The target is a toxin, or possibly one domain of it, from Verrucomicrobiales. The site is a helical surface that mixes hydrophobic, polar and acidic side chains, and the binder is a nanobody. Every structure here is computed, and every effect on binding reflects how a prediction rates the interface, not a measurement.

Target sequence: MTFRLSHAALEDLQSIDDYTVQTWDAEQADRYLAMIWATFERIAKHPTRWRIRADLHQDCRICFSGRHAILYRLQDGAIEIARVLHDAMDFPVHASDLFQGHE

Starting nanobody: DVQLQESGGGLVQAGGSLRLSCAASGSSSIFYVQGWWRQAPGKEREFVARITILGVPHLADSVKGRFTISIDSAENTLALQMNRLKPEDTAVYYCFARDYRGYWGQGTQVTVSS

A model of the two together, with the target as the first chain:
């Protein structure tokens, strides 16, 4: 199955990259983001393997990679990566605008 | 099978400019990050520049203000514009791209004569 990243997920990844570059260096940032990307590939191979979190949003699923949670859904035979949130974040607060622009 | 191919290397006098390009081909062409590393003889490979999928660049301090990294979305090619070149910029320049794996080009020689 193919996957796409929402604009919000792209911004989440950029924030993680900025933080990791500032904290360590560009090479460490590349490796950490590669690990998150590998999780996107695993989701694409097994799209229904991870738990549904209907409390966050209808059809929302969650998969963890490192210190981050990947929130995604299945839509039109593809996967939408909606958010990539730090595991210390309050998911209900940050998930309220999941899939914005989609009614 | 992702393949990266560099072009634009060569010999230039100090103070001159070169533009490197990198084209990606293969089944997986979506990358979170793309960039350039270089290796001078007898030295370890060193970071030059990277750019993320959102177009946010990061450059090594040694090249800031002289080099510019960009992605041409129409051509789907990565570029490195190198201005005010110095003899210390002499190296083999490697294109890299990353999804969950790292992909490297074979390198292109840049030689800056004094």
């Amino acid at each position: 199955m193919t996957f796409r990243l929402s604009h919000a997920a792209l911004e989440d990844l950029q924030s993680i990259d900025d933080y990791t570059v500032q904290t360590w260096d560009a090479e460490q940032a590349d490796r950490y983001l590669a690990m998150i990307w590998a999780t996107f590939e695993r989701i694409a191979k097994h799209p229904t393997r991870w738990r549904i979190r209907a409390d966050l949003h209808q059809d929302c699923r969650i998969c963890f990679s490192g210190r981050h949670a990947i929130l995604y859904r299945l839509q039109d035979g593809a996967i939408e990566i909606a958010r990539v949130l730090h595991d210390a974040m309050d998911f209900p607060v940050h998930a309220s605008d999941l899939f914005q622009g989609h009614e | 099978d992702v393949q990266l191919q560099e072009s634009g290397g060569g010999l230039v006098q100090a103070g001159g400019s070169l533009r490197l390009s990198c084209a990606a081909s293969g089944s997986s062409s979506i990358f979170y990050v793309q960039g350039w590393w270089r290796q001078a003889p007898g030295k370890e490979r060193e970071f030059v520049a990277r750019i993320t999928i959102l177009g946010v660049p990061h450059l090594a301090d040694s090249v800031k203000g002289r080099f510019t990294i960009s992605i041409d979305s129409a051509e789907n090619t990565l570029a490195l514009q190198m201005n005010r070149l110095k003899p210390e910029d002499t190296a083999v320049y490697y294109c890299f791209a990353r999804d969950y794996r790292g992909y490297w080009g074979q390198g292109t020689q840049v030689t800056v004569s004094s």

Numbering runs sequentially along each chain and follows no antibody scheme. Changes are always in the binder, and target residues are marked as such. Each step modifies the best design so far, called the reference, and is compared with it.

What happens with Ser28Thr in CDR1 and Tyr100Ser in CDR3?

Result: The pair ranks better and becomes the reference. Tyr100 lay against the target's Trp37, Ala38 and Glu41. Serine stays against the tryptophan and alanine, and its hydroxyl hydrogen-bonds to the glutamate. Neither residue at 28 makes lasting contact, so the new bond is the likelier explanation, though the changes are not tested apart.

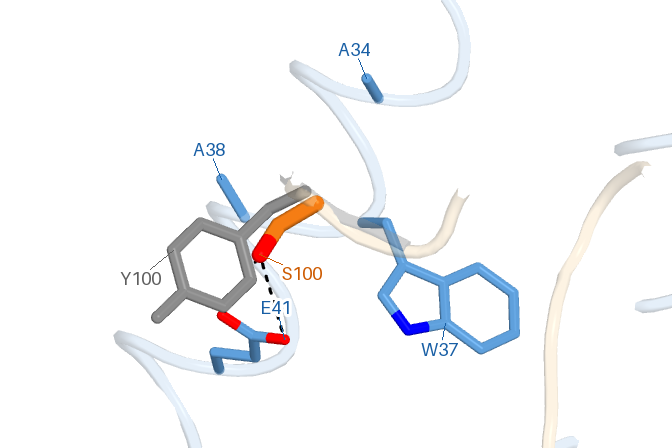
Tyr100Ser beside target Trp37, Ala38 and Glu41, with the old side chain gray, the new one orange and target residues blue. In every panel, a dashed line is a polar contact in that particular model; the text follows the consensus of the predictions, so the two can differ.

How do Ile53Asn, Val56His and His58Phe in CDR2 fare together with Phe96Met in CDR3?

Result: They rank far worse. Ile53 rested on the target's Leu10, which asparagine only grazes. His56 adds a hydrogen bond to target Gln14, Phe58 still meets target Val21, and position 96 stays marginal. Losing a hydrophobic partner for the leucine may outweigh the new bond.

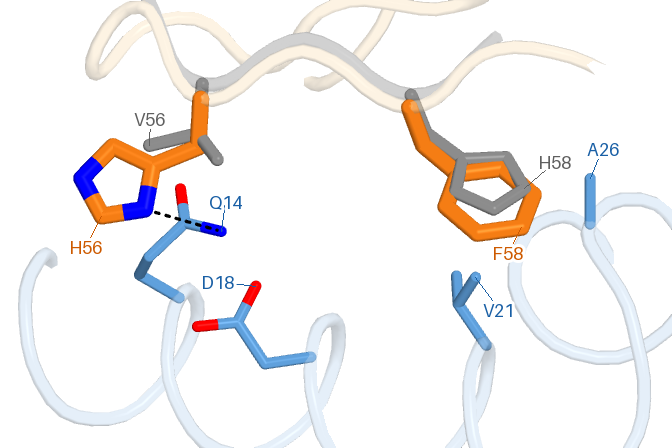
His58Phe and Val56His near target Gln14, Asp18 and Val21.

What about Thr52Ser in CDR2, with Phe96Asn, Asp99Gly and Ser100Asn in CDR3?

Result: The set is expected to hurt badly. Ser52 keeps the hydrogen bond to target Gln14 but loses threonine's close fit, and Asn96 gives up a faint contact with target Asp30. Gly99 and Asn100 only skim target Trp37, and the bond to target Glu41 goes. The binder's Tyr32 also shifts from target Leu13 and Asp17 to Ala34, suggesting that the nanobody sits differently.

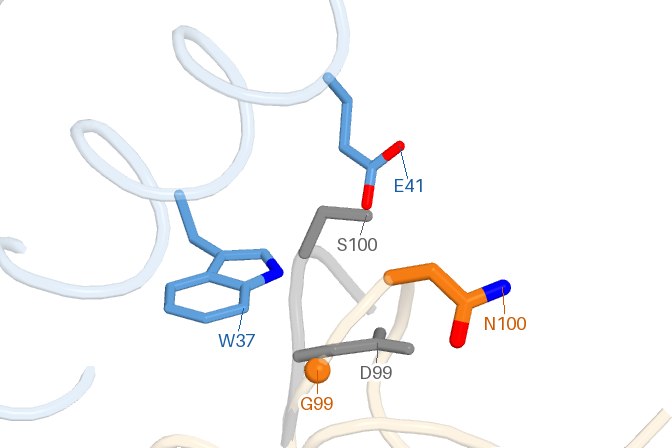
Ser100Asn and Asp99Gly by target Trp37 and Glu41, with the old binder laid onto the new pose.

Where does Tyr32Asp in CDR1, paired with His58Phe, leave the design?

Result: It ranks far worse. Tyr32 nestled among the target's Leu13, Asp17, Leu33 and Trp37, hydrogen-bonding to the backbone of Leu13. Aspartate retains only the tryptophan contact and brings negative charge to an acidic neighborhood, which is the probable cost. Phe58 reaches target Gln22 as well as Val21, and the binder's Arg98 gains a salt bridge to target Asp30, without making up the difference.

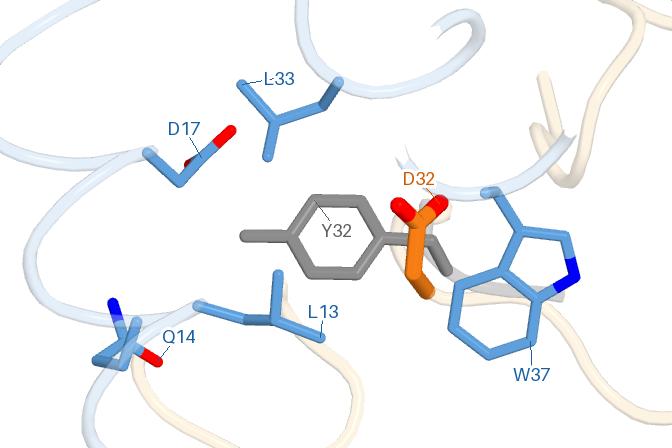
Tyr32Asp among target Leu13, Asp17, Leu33 and Trp37.

What follows from combining Tyr32His, Arg50Ser, Thr52Asp and Ser100Asp?

Result: The variant ranks far worse, and the model cannot place it reliably. In the reference, Arg50 in CDR2 forms salt bridges with the target's Asp17 and Asp30. Removing that positive charge while adding aspartates near target Gln14 and Glu41 plausibly mismatches an acidic surface, although the loss of Tyr32 could matter as much.

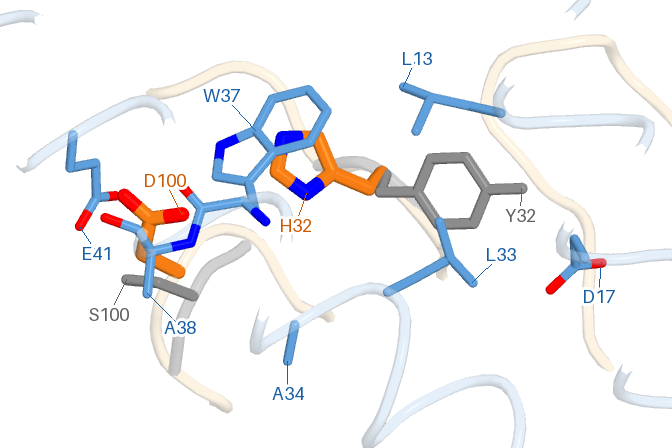
Tyr32His and Ser100Asp laid onto the earlier design's pose, near target Leu13, Trp37 and Glu41.

How does the design respond to Val33Pro, Arg50Tyr, Leu54Asn and Phe96Leu?

Result: These changes are expected to hurt greatly, and the docking is too uncertain to read new contacts from. Val33 and Phe96 only brushed target Asp30, whereas Arg50 supplied salt bridges and Leu54 covered target Leu10, Glu11 and Gln14. Those losses are natural suspects, but proline may also distort CDR1.

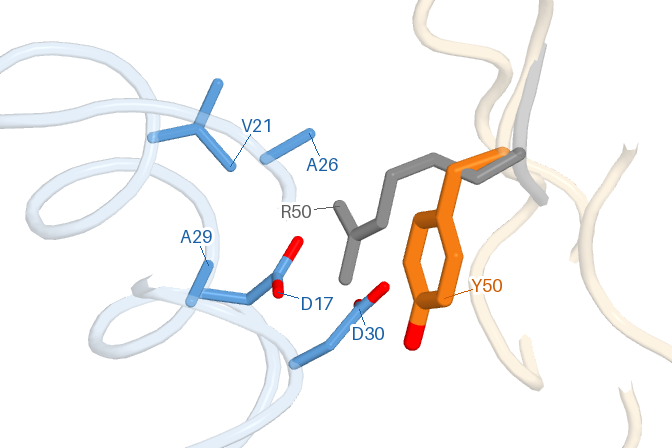
Arg50Tyr laid onto the earlier design's pose, near target Asp17, Ala26 and Asp30.

What do Leu54Phe in CDR2 and Ser100Ala in CDR3 do together?

Result: They rank far worse. Phe54 still meets target Leu10 and Gln14 but leaves Glu11, and the binder's Thr52 and Ile53 lose their snug contacts nearby, as if the ring displaced the loop. Ala100 has no hydroxyl to offer target Glu41 and makes only glancing contact. Either change could be responsible.

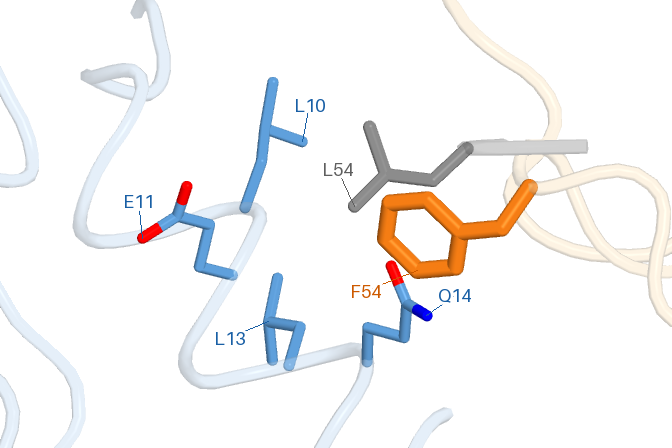
Leu54Phe beside target Leu10, Glu11 and Gln14.

What is the effect of Asp99Asn alone, in CDR3?

Result: It is expected to help, and it joins the reference. Asp99 lay against the target's Trp37 with its negative charge close to target Glu41. Asparagine has nearly the same shape and keeps the tryptophan contact without the charge, so relief of repulsion is the natural reading.

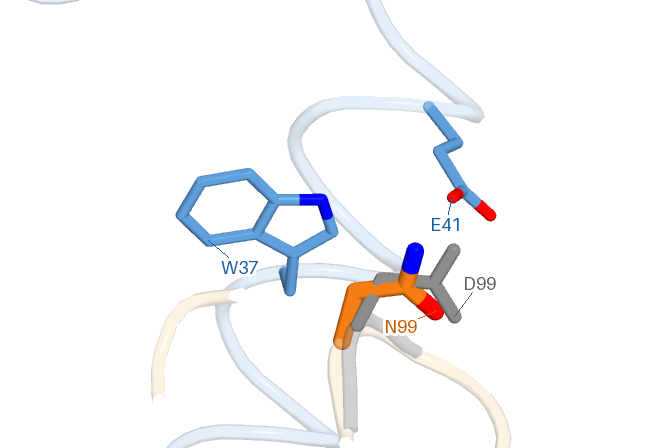
Asp99Asn next to target Trp37 and Glu41.

And Asn99Phe at the same position?

Result: Phenylalanine ranks worse, so asparagine stays. Both side chains lie against target Trp37, and the aromatic ring finds no additional partner. The contacts do not explain the decline.

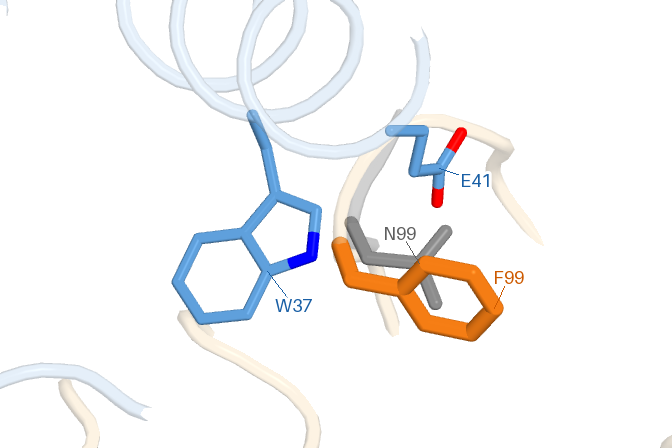
Asn99Phe next to target Trp37 and Glu41.

How do Tyr32His, Arg50Ile, Leu54Gln and Asn99Tyr perform as a group?

Result: The group ranks far worse, with no trustworthy arrangement of the two chains. Histidine lacks tyrosine's reach toward the backbone of target Leu13, and isoleucine cannot pair with the target's aspartates. Glutamine puts a polar group by target Leu10, while tyrosine adds bulk by target Trp37. Their separate effects cannot be untangled.

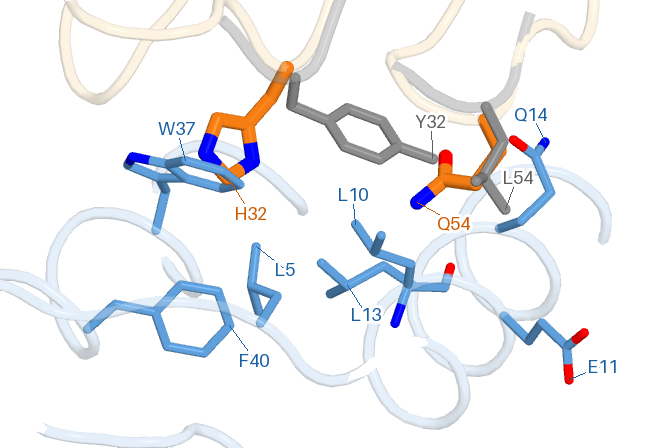
Tyr32His and Leu54Gln laid onto the earlier design's pose, near target Leu10, Leu13, Gln14 and Trp37.

What comes of Val33Thr in CDR1, His58Asn in CDR2, and Arg98Val and Gly102Arg in CDR3?

Result: The combination ranks better, and all four changes are carried forward. Threonine is shaped like valine but has a hydroxyl, turning a faint contact with target Asp30 into a hydrogen bond. Arg102 forms a salt bridge with the same aspartate, where glycine made no steady contact. Val98 only skims target Asp30 and Ala34, which Arg98 had leaned on, and Asn58 keeps the contact with target Val21. The binder's Tyr32 also gains hydrogen bonds to target Gln14. Better partners for the aspartate plausibly contribute, but no change earns the credit alone.

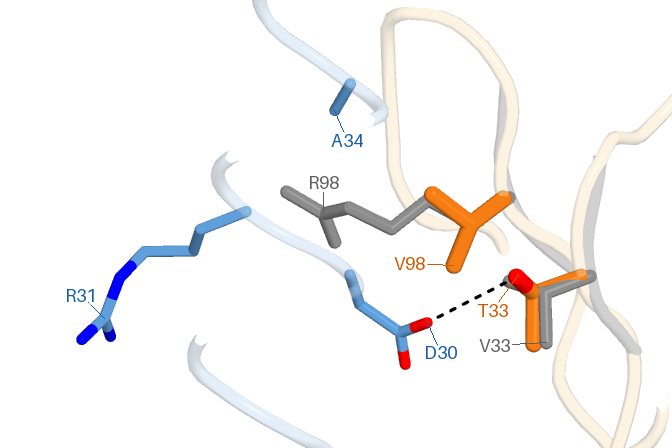
Arg98Val and Val33Thr near target Asp30, Arg31 and Ala34.

How does Arg50Ala with Arg102Lys compare?

Result: The pair is expected to hurt severely. Lys102 preserves the salt bridge to target Asp30, but Ala50 loses arginine's hold on target Asp17, Asp30 and Ala26. The binder's Thr33 lets go of that shared aspartate too. The contacts point toward position 50 as the main cost.

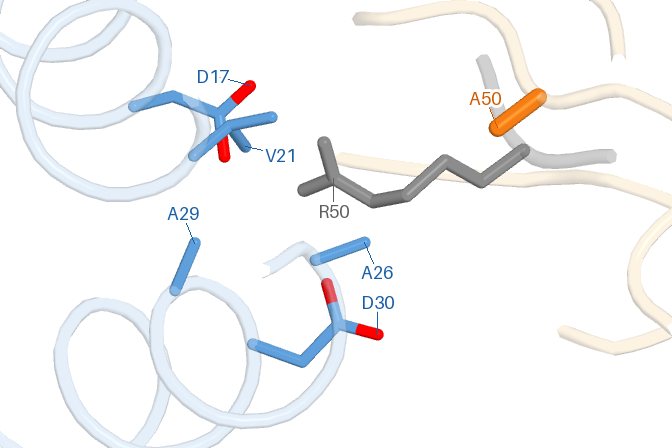
Arg50Ala near target Asp17, Ala26 and Asp30.

What if Thr52Trp is combined with Ser100Lys?

Result: The design ranks far worse, and its placement on the target is doubtful. Thr52 and Ser100 are small residues whose hydroxyls bonded to target Gln14 and Glu41, respectively. Lysine could in principle pair with the glutamate, but either replacement may be too large for its space.

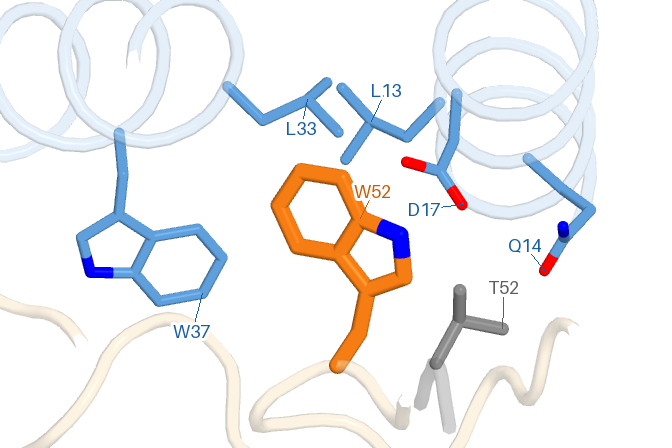
Thr52Trp near target Leu13, Gln14 and Asp17.

What does Asn99Trp do by itself?

Result: It ranks far worse. The new ring still touches the target's Trp37, but the binder's Ile30 loses its contact there, and its Tyr32 loses the bonds to target Gln14. Bulk at 99 seems to disturb CDR1, which would fit the milder decline with the smaller phenylalanine.

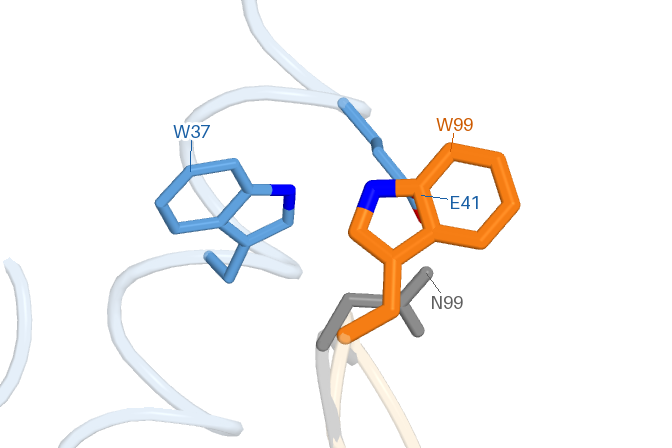
Asn99Trp next to target Trp37 and Glu41.

How do Tyr32Lys and Arg50Trp turn out?

Result: They are expected to hurt a great deal, and no dependable complex emerges. Positive charge is removed at 50, which faced the target's Asp17 and Asp30, and added at 32, where a ring lay among target Leu13, Leu33 and Trp37. The location of a charge apparently matters, since the net charge is unchanged.

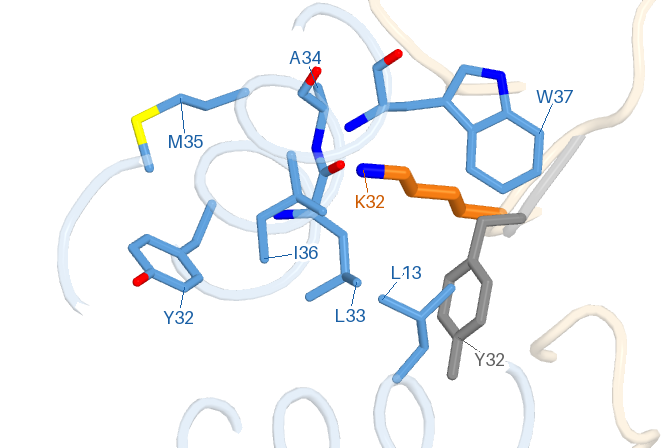
Tyr32Lys laid onto the earlier design's pose, near target Leu13, Leu33 and Trp37.

What about Arg50Tyr on its own?

Result: This single change ranks far worse. Tyrosine touches and hydrogen-bonds to target Asp17, but the salt bridges vanish. The binder's Thr33 also loses target Asp30, and its Tyr32 loses the bond to the side chain of target Gln14. A neutral donor appears unable to replace a charge spanning both aspartates, consistent with every other variant at 50.

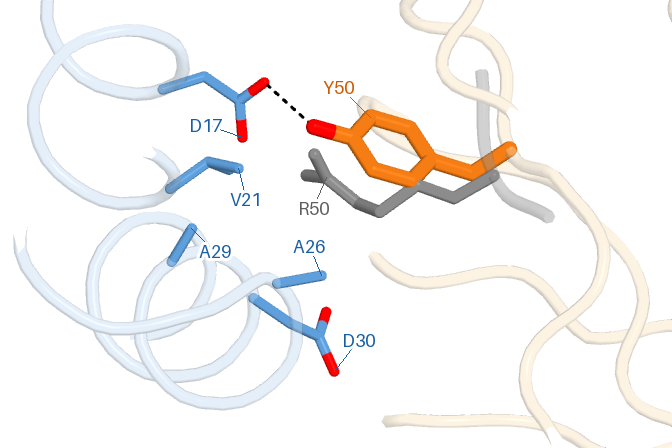
Arg50Tyr near target Asp17, Ala26 and Asp30.

What is the outcome of Ile30Val, Leu54Ala, Val98Asn and Ser100Asn?

Result: Together they rank worse. Val30 keeps isoleucine's contact with target Trp37, and Asn98 gains a hydrogen bond to target Asp30. However, Ala54 leaves target Leu10 and Glu11 and only grazes Gln14, while Asn100 lacks serine's bond to target Glu41. The binder's Tyr32 and Thr33 loosen as well. These losses seem to outweigh the added bond.

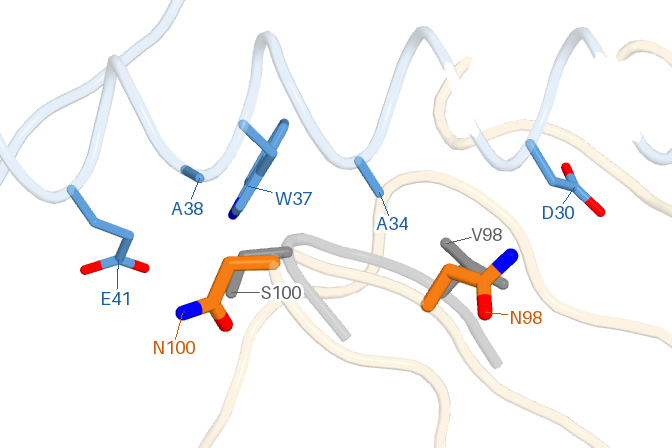
Ser100Asn and Val98Asn near target Asp30, Trp37 and Glu41.

The best design overall carries Ser28Thr, Val33Thr, His58Asn, Arg98Val, Asp99Asn, Tyr100Ser and Gly102Arg. It ranks far better than the start, and its interface is predicted with confidence.

Final nanobody: DVQLQESGGGLVQAGGSLRLSCAASGSTSIFYTQGWWRQAPGKEREFVARITILGVPNLADSVKGRFTISIDSAENTLALQMNRLKPEDTAVYYCFAVNSRRYWGQGTQVTVSS

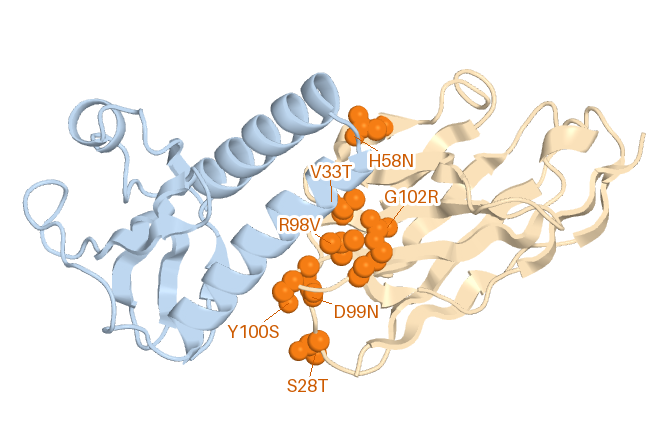
The whole final complex, with the target pale blue, the binder pale orange and side chains that differ from the start as orange spheres.

What, then, does this target want from a binder? The predictions favor arginine at 50, bridging the target's Asp17 and Asp30, with a hydroxyl at 33 and a positive side chain at 102 also serving Asp30. They favor tyrosine at 32, lying among the target's Leu13, Leu33 and Trp37 and hydrogen-bonding to its Leu13 backbone and Gln14. In CDR2 they favor threonine at 52 for target Gln14, and isoleucine and leucine at 53 and 54 over target Leu10. Beside the target's Trp37 and Glu41, they favor compact, neutral, polar residues: asparagine at 99 and serine at 100.

The evidence is cleanest at 50 and 99, where changes are tested singly, while the other preferences are inferred from combinations. The predictions argue against removing the charge at 50, placing an acid near the target's own acids, and adding aromatic bulk at 99 and perhaps at 52 or 54. They also caution against gaining a hydrogen bond at the expense of well-fitted contacts elsewhere.